An aspartate on a loop, offering both a negative charge and backbone hydrogen bonds, marks this site on a SnoaL-like protein from Nocardiopsaceae. Other charged groups and a patch of aromatic and aliphatic side chains complete the surface that faces the binder, a nanobody. All structures and binding effects described here are computed, not measured.

Target sequence: MNESALPAHRDPAEAARELFRRHTAALAARDLDRVVANYEEDAVIVRFDTVARGRAEIRAFFDRYLALDPEPRAAVAVNVTEDVVTYHVRLRLDGEPVDGFGTLVLRNGRFWRQTAAFVPAVIAGSGDSRRGPAH

Starting nanobody: QVQLVETGGGLVQAGGSLRLSCATSGFTFSRYAMGWYRQAPGKERELVASISRRGRTNYADSVKGRFTISRDNAKNTISLEMNSLKPDDTAVYYCNIISRYNFGAENWGQGTQVTVSS

In silico complex, binder last:
């Protein structure tokens, strides 16, 4: 079955969700070539602490991210329109729990603009007490 | 207040070895992942080796198998053993924290020059 699109009943948000899923899968696989390929050539990641412009700087950003051995824990919220993804995820970075927030704007089936931030995890609900570190 | 002092660079012939050291102060060293970066003239600074707070290492493809990063939490230092050096390894080498929350690192040391002659 073709996962990219179905002509008769395509949901525009399905394409955005699929790209986000492929992106998170590429990060989990530590496949930087596939991670960077999800971005437009002129894409920009804007953070409170830095700005990454174009694929070369985006690759360097993800080099630093992957050096922290990220371990996904939960997708707390993922909301989509035809061309915007907003997300709240929980993960561990170098063994410490963090909350990740961001927004992705799509163009031509790729990420064109992104905001992103990691913050120290606020005390989560009781469910977090049952999760062990995943090294 | 964060301070990073790189030492151990020098001039070496291709195929030679060097060991770099990074002395750190002004932060709780054992709580952070650390990295070695390099910057050749006219190029962007790149991460070449990293070590997590628990000792997991990662290397850029260009140095994998030739460079070894290590850390000593008792001395607040990291080291980079560089073997089989090539002219393309010529650069100023820097160490730094790999921050969980601030990827725009602002506190760089002066670095240490490594020059590999053919």

Numbering is sequential along each chain and follows no antibody scheme. The aspartate is the target's Asp94, met at the start by binder residues Ala33 and Arg53 from the CDR1 and CDR2 loops. In CDR3, Ile98, Tyr101 and Phe103 cover the hydrophobic patch. Each mutant is made from, and compared with, the working design, meaning the best so far.

## Arginine at 50

What does p.Ser50Arg do in the binder's CDR2? It is predicted to weaken binding and is set aside. The serine only grazes the target's Ala67, and the mutant cannot be placed reliably. Arginine may be too bulky here, but there are no new contacts to confirm it.

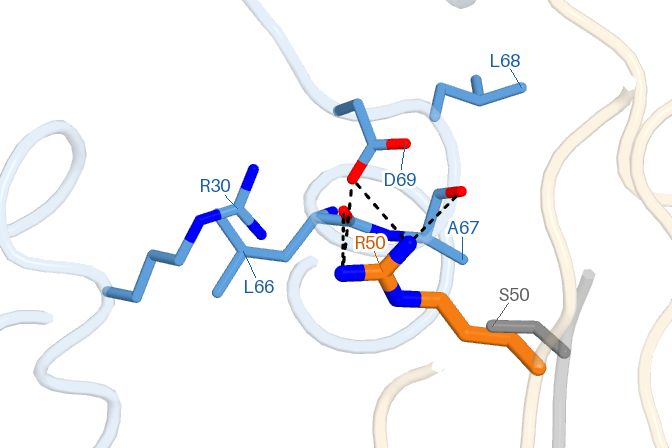
The p.Ser50Arg site, with the old side chain gray, the new one orange, and target residues including Arg30 and Ala67 blue. Dashes in these pictures mark polar contacts in a single prediction; the text follows the consensus of the predictions, so the two can differ.

## Serine at 53

How does shortening a CDR2 side chain with p.Arg53Ser turn out? It brings a large predicted gain and becomes the working design. Arginine packed against the target's Asp94 and formed a salt bridge with Glu96. Serine gives these up, but keeps the hydrogen bond from its own backbone to Asp94 and also bonds to that residue through its hydroxyl.

Elsewhere, binder Arg100 gains a hydrogen bond to the Asp94 backbone, while CDR3 loses some contacts with target Asp49 and Phe118. A short polar group probably lets the Asp94 loop settle more comfortably.

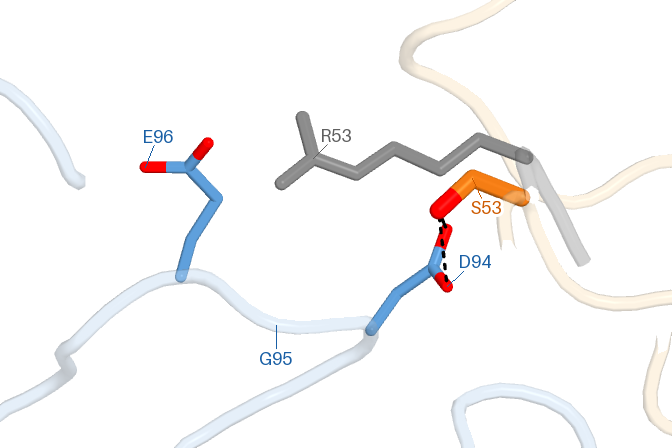
The p.Arg53Ser substitution beside target Asp94, Gly95 and Glu96.

## Tyrosine at 52

What follows from p.Ser52Tyr, next door in CDR2? The mutant ranks far lower and is dropped. Serine lightly touches the target's Ala67, Asp69 and Asp94, whereas tyrosine yields no trustworthy arrangement of the complex. The space between those residues may be too narrow for a ring.

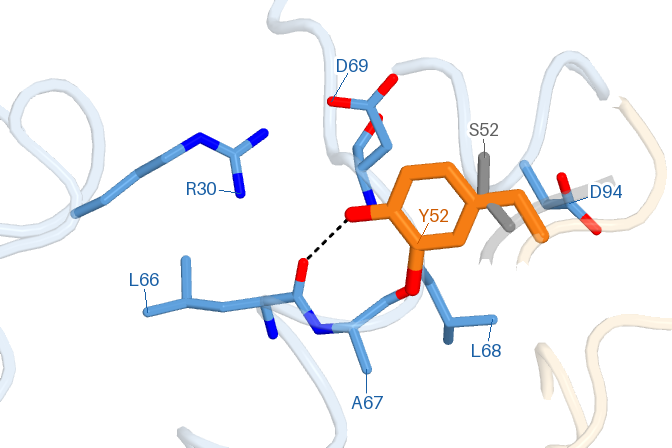
The p.Ser52Tyr site with target Ala67, Asp69 and Asp94.

## Tyrosine at 103

How does CDR3 respond to the hydroxyl added by p.Phe103Tyr? Binding is predicted to weaken, so phenylalanine stays. It nestles among the target's Arg47, Phe61, Arg64, Tyr65 and Leu68, with a backbone hydrogen bond to Asp49. Tyrosine rests against target Phe48 instead, and binder Ile98 leaves target Ala67. This largely hydrophobic pocket seems unwilling to bury a hydroxyl.

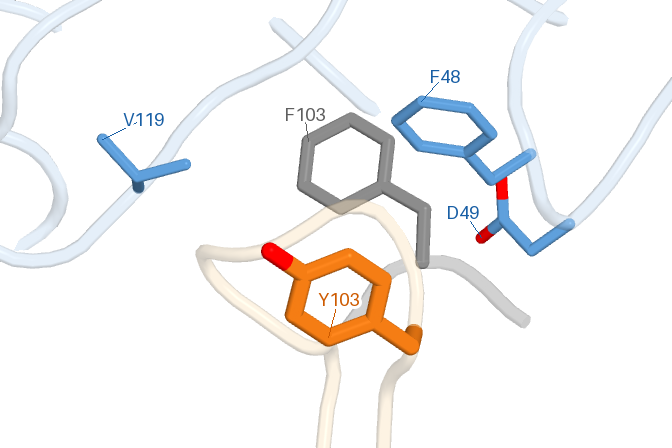
The p.Phe103Tyr site, with the old binder overlaid on the new pose, near target Phe48, Asp49 and Val119.

## Arginine at 33

What happens when p.Ala33Arg puts a positive charge in CDR1? The result is a large predicted loss, and alanine is retained. Its backbone hydrogen-bonds to the target's Asp94, while the mutant has no dependable pose. Although arginine complements aspartate in charge, its length probably crowds this close approach.

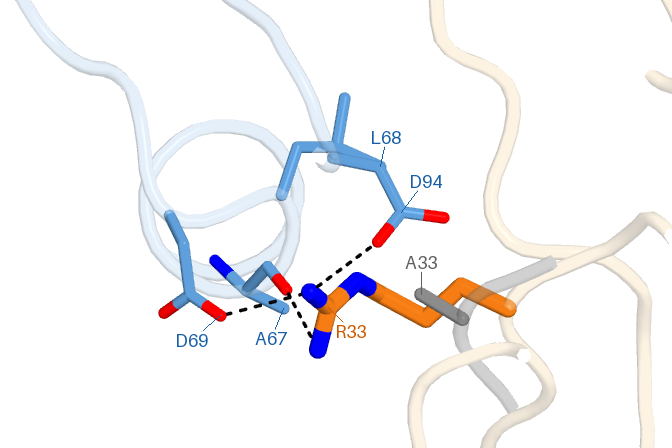
The p.Ala33Arg substitution with target Ala67, Leu68, Asp69 and Asp94.

## Serine at 97

Does p.Ile97Ser, at the base of CDR3, make a difference? The ranking hardly moves, and the working design stands. Neither side chain has a lasting contact with the target, which may explain the indifference. Its neighbour Ile98 loses packing on target Ala67 at no evident cost.

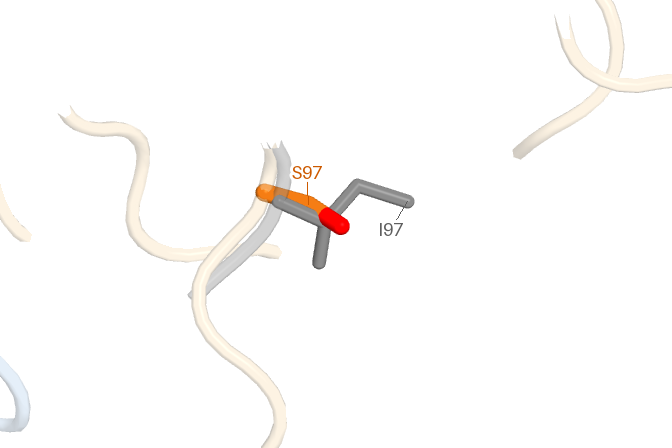
The p.Ile97Ser site, with no target residue near enough to draw.

## Phenylalanine at 52

How does p.Ser52Phe fare in CDR2? By the model, this mutant is much less likely to bind, and it is discarded. Serine's glancing contacts give way to packing on the target's Ala67, Leu68 and Asp69, and CDR3 regains contacts with target Asp49 and Phe118. These additions do not explain the loss. Taken with tyrosine, the result suggests that accommodating a ring here strains the fit.

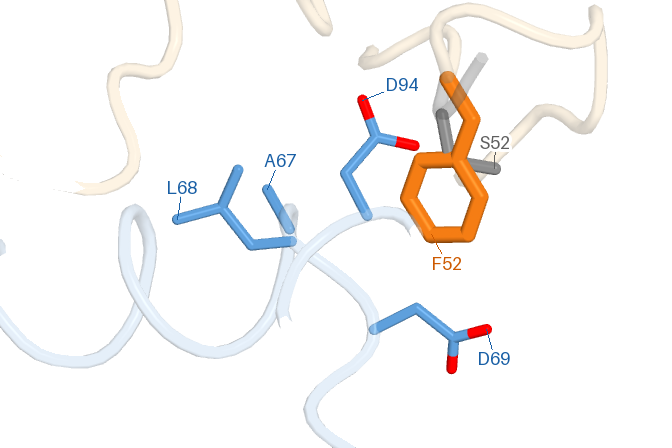
The p.Ser52Phe substitution among target Ala67, Leu68, Asp69 and Asp94.

## Arginine at 58

What comes of p.Asn58Arg, at the end of CDR2? It is predicted to strengthen binding and is carried forward. Asparagine merely brushed the target's Arg30, whereas arginine forms a salt bridge with Asp63 and lies against Leu66. Its charged tip and long hydrocarbon stem appear well matched to this helix. Binder Ile98 also shifts from target Ala67 to Arg64, and binder Phe103 recovers target Phe118.

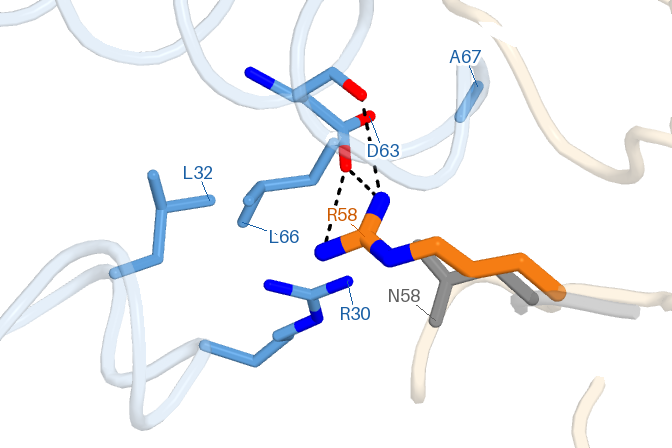
The p.Asn58Arg site with target Arg30, Asp63 and Leu66.

## Isoleucine at 104

What if p.Gly104Ile adds a branched side chain to CDR3? The mutant ranks lower, so glycine remains. Glycine skims the target's Asp49 and Thr50. Isoleucine packs on target Arg64, which binder Ile98 lets go, and binder Tyr101 gains a backbone hydrogen bond to target Arg47. The packing is thus only traded, and branching near the backbone may distort the loop.

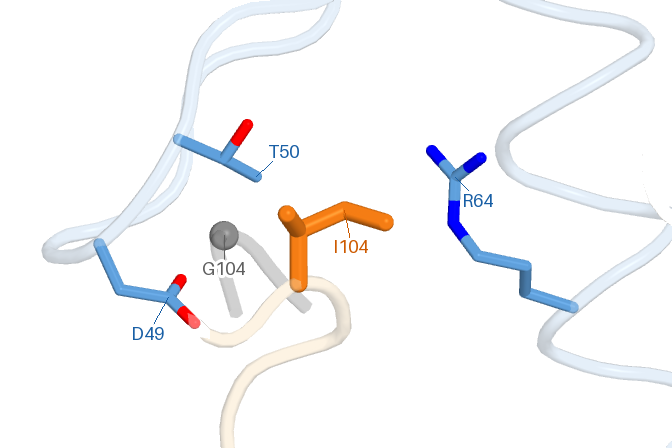
The p.Gly104Ile substitution near target Asp49, Thr50 and Arg64.

## Histidine at 102

Where does p.Asn102His, also in CDR3, rank? It comes out about level and is not adopted. Both residues lean on the target's Asp49. Histidine lacks asparagine's backbone hydrogen bond to target Arg64, but new backbone bonds from binder Tyr101 and Gly104, to target Arg47 and Asp49 respectively, may compensate.

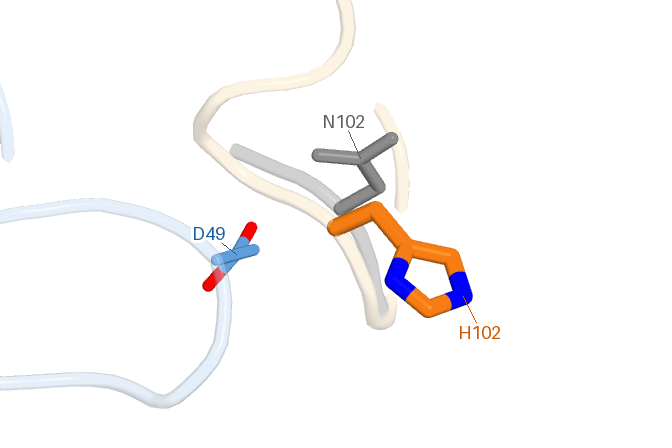
The p.Asn102His substitution beside target Asp49.

## Threonine at 52

What is the effect of p.Ser52Thr in CDR2? It gives a predicted gain and joins the working design. Where serine scarcely reached the target's Asp94, threonine packs against it, and binder Ile98 returns to target Ala67. One extra methyl group plausibly fills a gap too small for either aromatic ring.

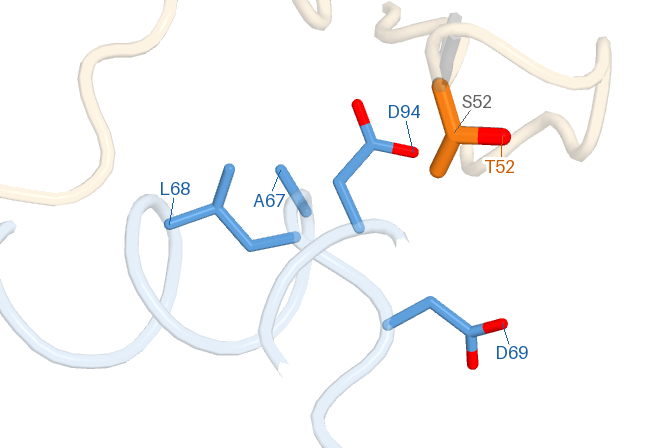
The p.Ser52Thr site with target Ala67, Leu68, Asp69 and Asp94.

## Arginine at 104

How does CDR3 take p.Gly104Arg? Predicted binding is essentially unchanged, and glycine is kept. In place of glycine's faint contacts, arginine packs on the target's Asp49 and hydrogen-bonds to its backbone, while binder Asn102 loses its own packing there. The exchange may cancel out, with arginine perhaps easier on the loop than isoleucine because it does not branch near the backbone.

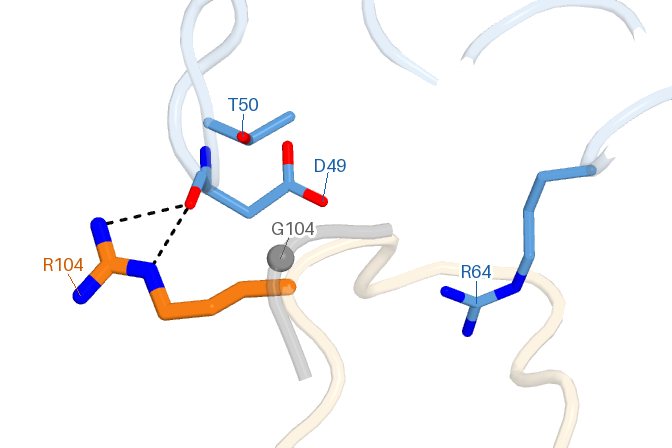
The p.Gly104Arg substitution near target Asp49, Thr50 and Arg64.

## Phenylalanine at 101

What does removing a CDR3 hydroxyl through p.Tyr101Phe do? The mutant ranks about the same, so tyrosine stays. Either ring covers the target's Val98, Phe118, Val119 and Pro120, although binder Asn102 slips off target Asp49 in the mutant. The ring, more than the hydroxyl, seems to be what this nonpolar surface uses.

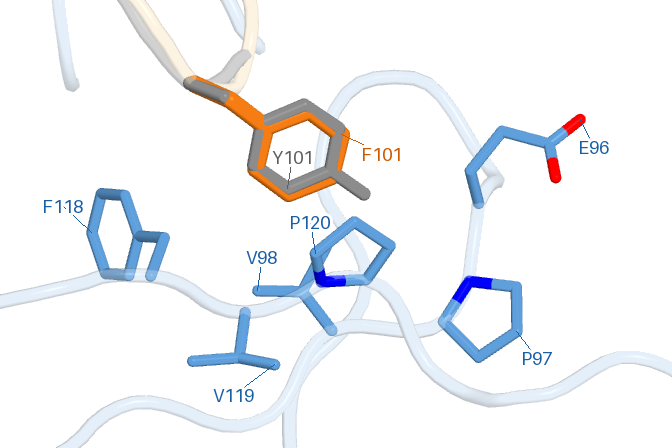
The p.Tyr101Phe site with target Val98, Phe118, Val119 and Pro120.

## Tyrosine at 50

What results from p.Ser50Tyr in CDR2? Binding is predicted to weaken sharply, and the substitution is left behind. Serine hardly met the target's Ala67, while tyrosine packs on Leu66 and Ala67 and hydrogen-bonds to Arg30 and the Leu66 backbone.

However, binder Arg58 loses target Asp63 and Leu66 and ends up near the like charge of target Arg30. Binder Thr52 also loses its packing on target Asp94. As suspected for arginine at 50, bulk seems to be the trouble, here displacing useful neighbours.

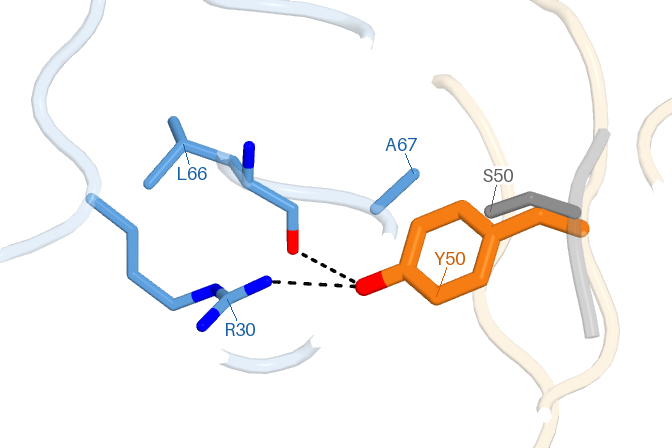
The p.Ser50Tyr substitution with target Arg30, Leu66 and Ala67.

## Proline at 105

What if p.Ala105Pro restricts the CDR3 backbone? The prediction is neutral, and alanine remains. A slight touch on the target's Arg64 becomes one on Asp49. Binder Glu106 gains a salt bridge to target Arg64 and binder Tyr101 a backbone bond to target Arg47, while binder Ile98 leaves target Ala67. These shifts apparently balance.

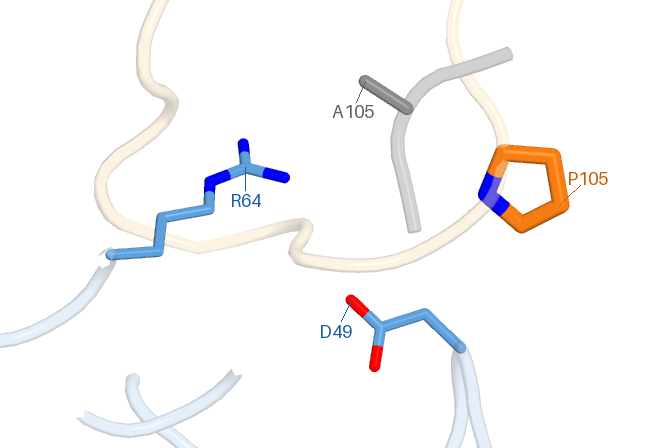
The p.Ala105Pro site with target Asp49 and Arg64.

## Aspartate at 31

How does reversing a CDR1 charge with p.Arg31Asp play out? It leaves the ranking much as it was and is not taken up. Both residues make only marginal contact with the target's Asp94, and binder Ser50 gains packing on target Ala67. Position 31 is probably too peripheral for its charge to count.

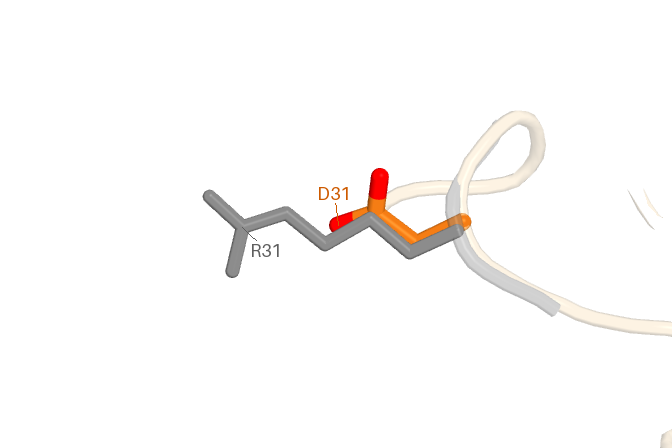
The p.Arg31Asp site, with no target residue close enough to show.

## What this target wants

The best design carries p.Ser52Thr, p.Arg53Ser and p.Asn58Arg. It ranks far higher than the start, and its interface is modelled with confidence.

Final nanobody: QVQLVETGGGLVQAGGSLRLSCATSGFTFSRYAMGWYRQAPGKERELVASITSRGRTRYADSVKGRFTISRDNAKNTISLEMNSLKPDDTAVYYCNIISRYNFGAENWGQGTQVTVSS

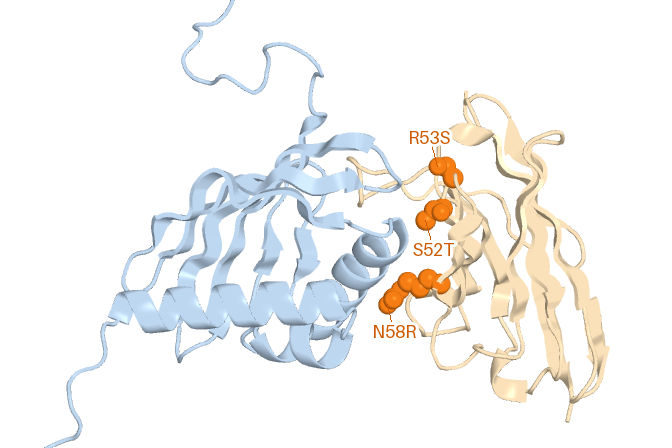
The whole final complex, with the target pale blue, the binder pale orange and the substituted side chains as orange spheres.

The predictions favor small binder residues around the target's Asp94: Ala33 for a backbone hydrogen bond, Thr52 for snug packing and Ser53 for its hydroxyl. Arginines suit positions from which they can reach an acid, with binder Arg56, Arg58 and Arg100 pairing with target Asp69, Asp63 and the Asp94–Glu96 loop respectively, though only position 58 was varied.

On the hydrophobic patch, the model favors phenylalanine at binder position 103 and accepts either tested ring at 101, while Ile98 covers target Ala67 and Leu68. It disfavors bulky side chains at 33, 50 and 52, a hydroxyl on the ring at 103, and isoleucine at 104. Extra contacts alone do not assure a predicted gain, so weigh each against what it displaces.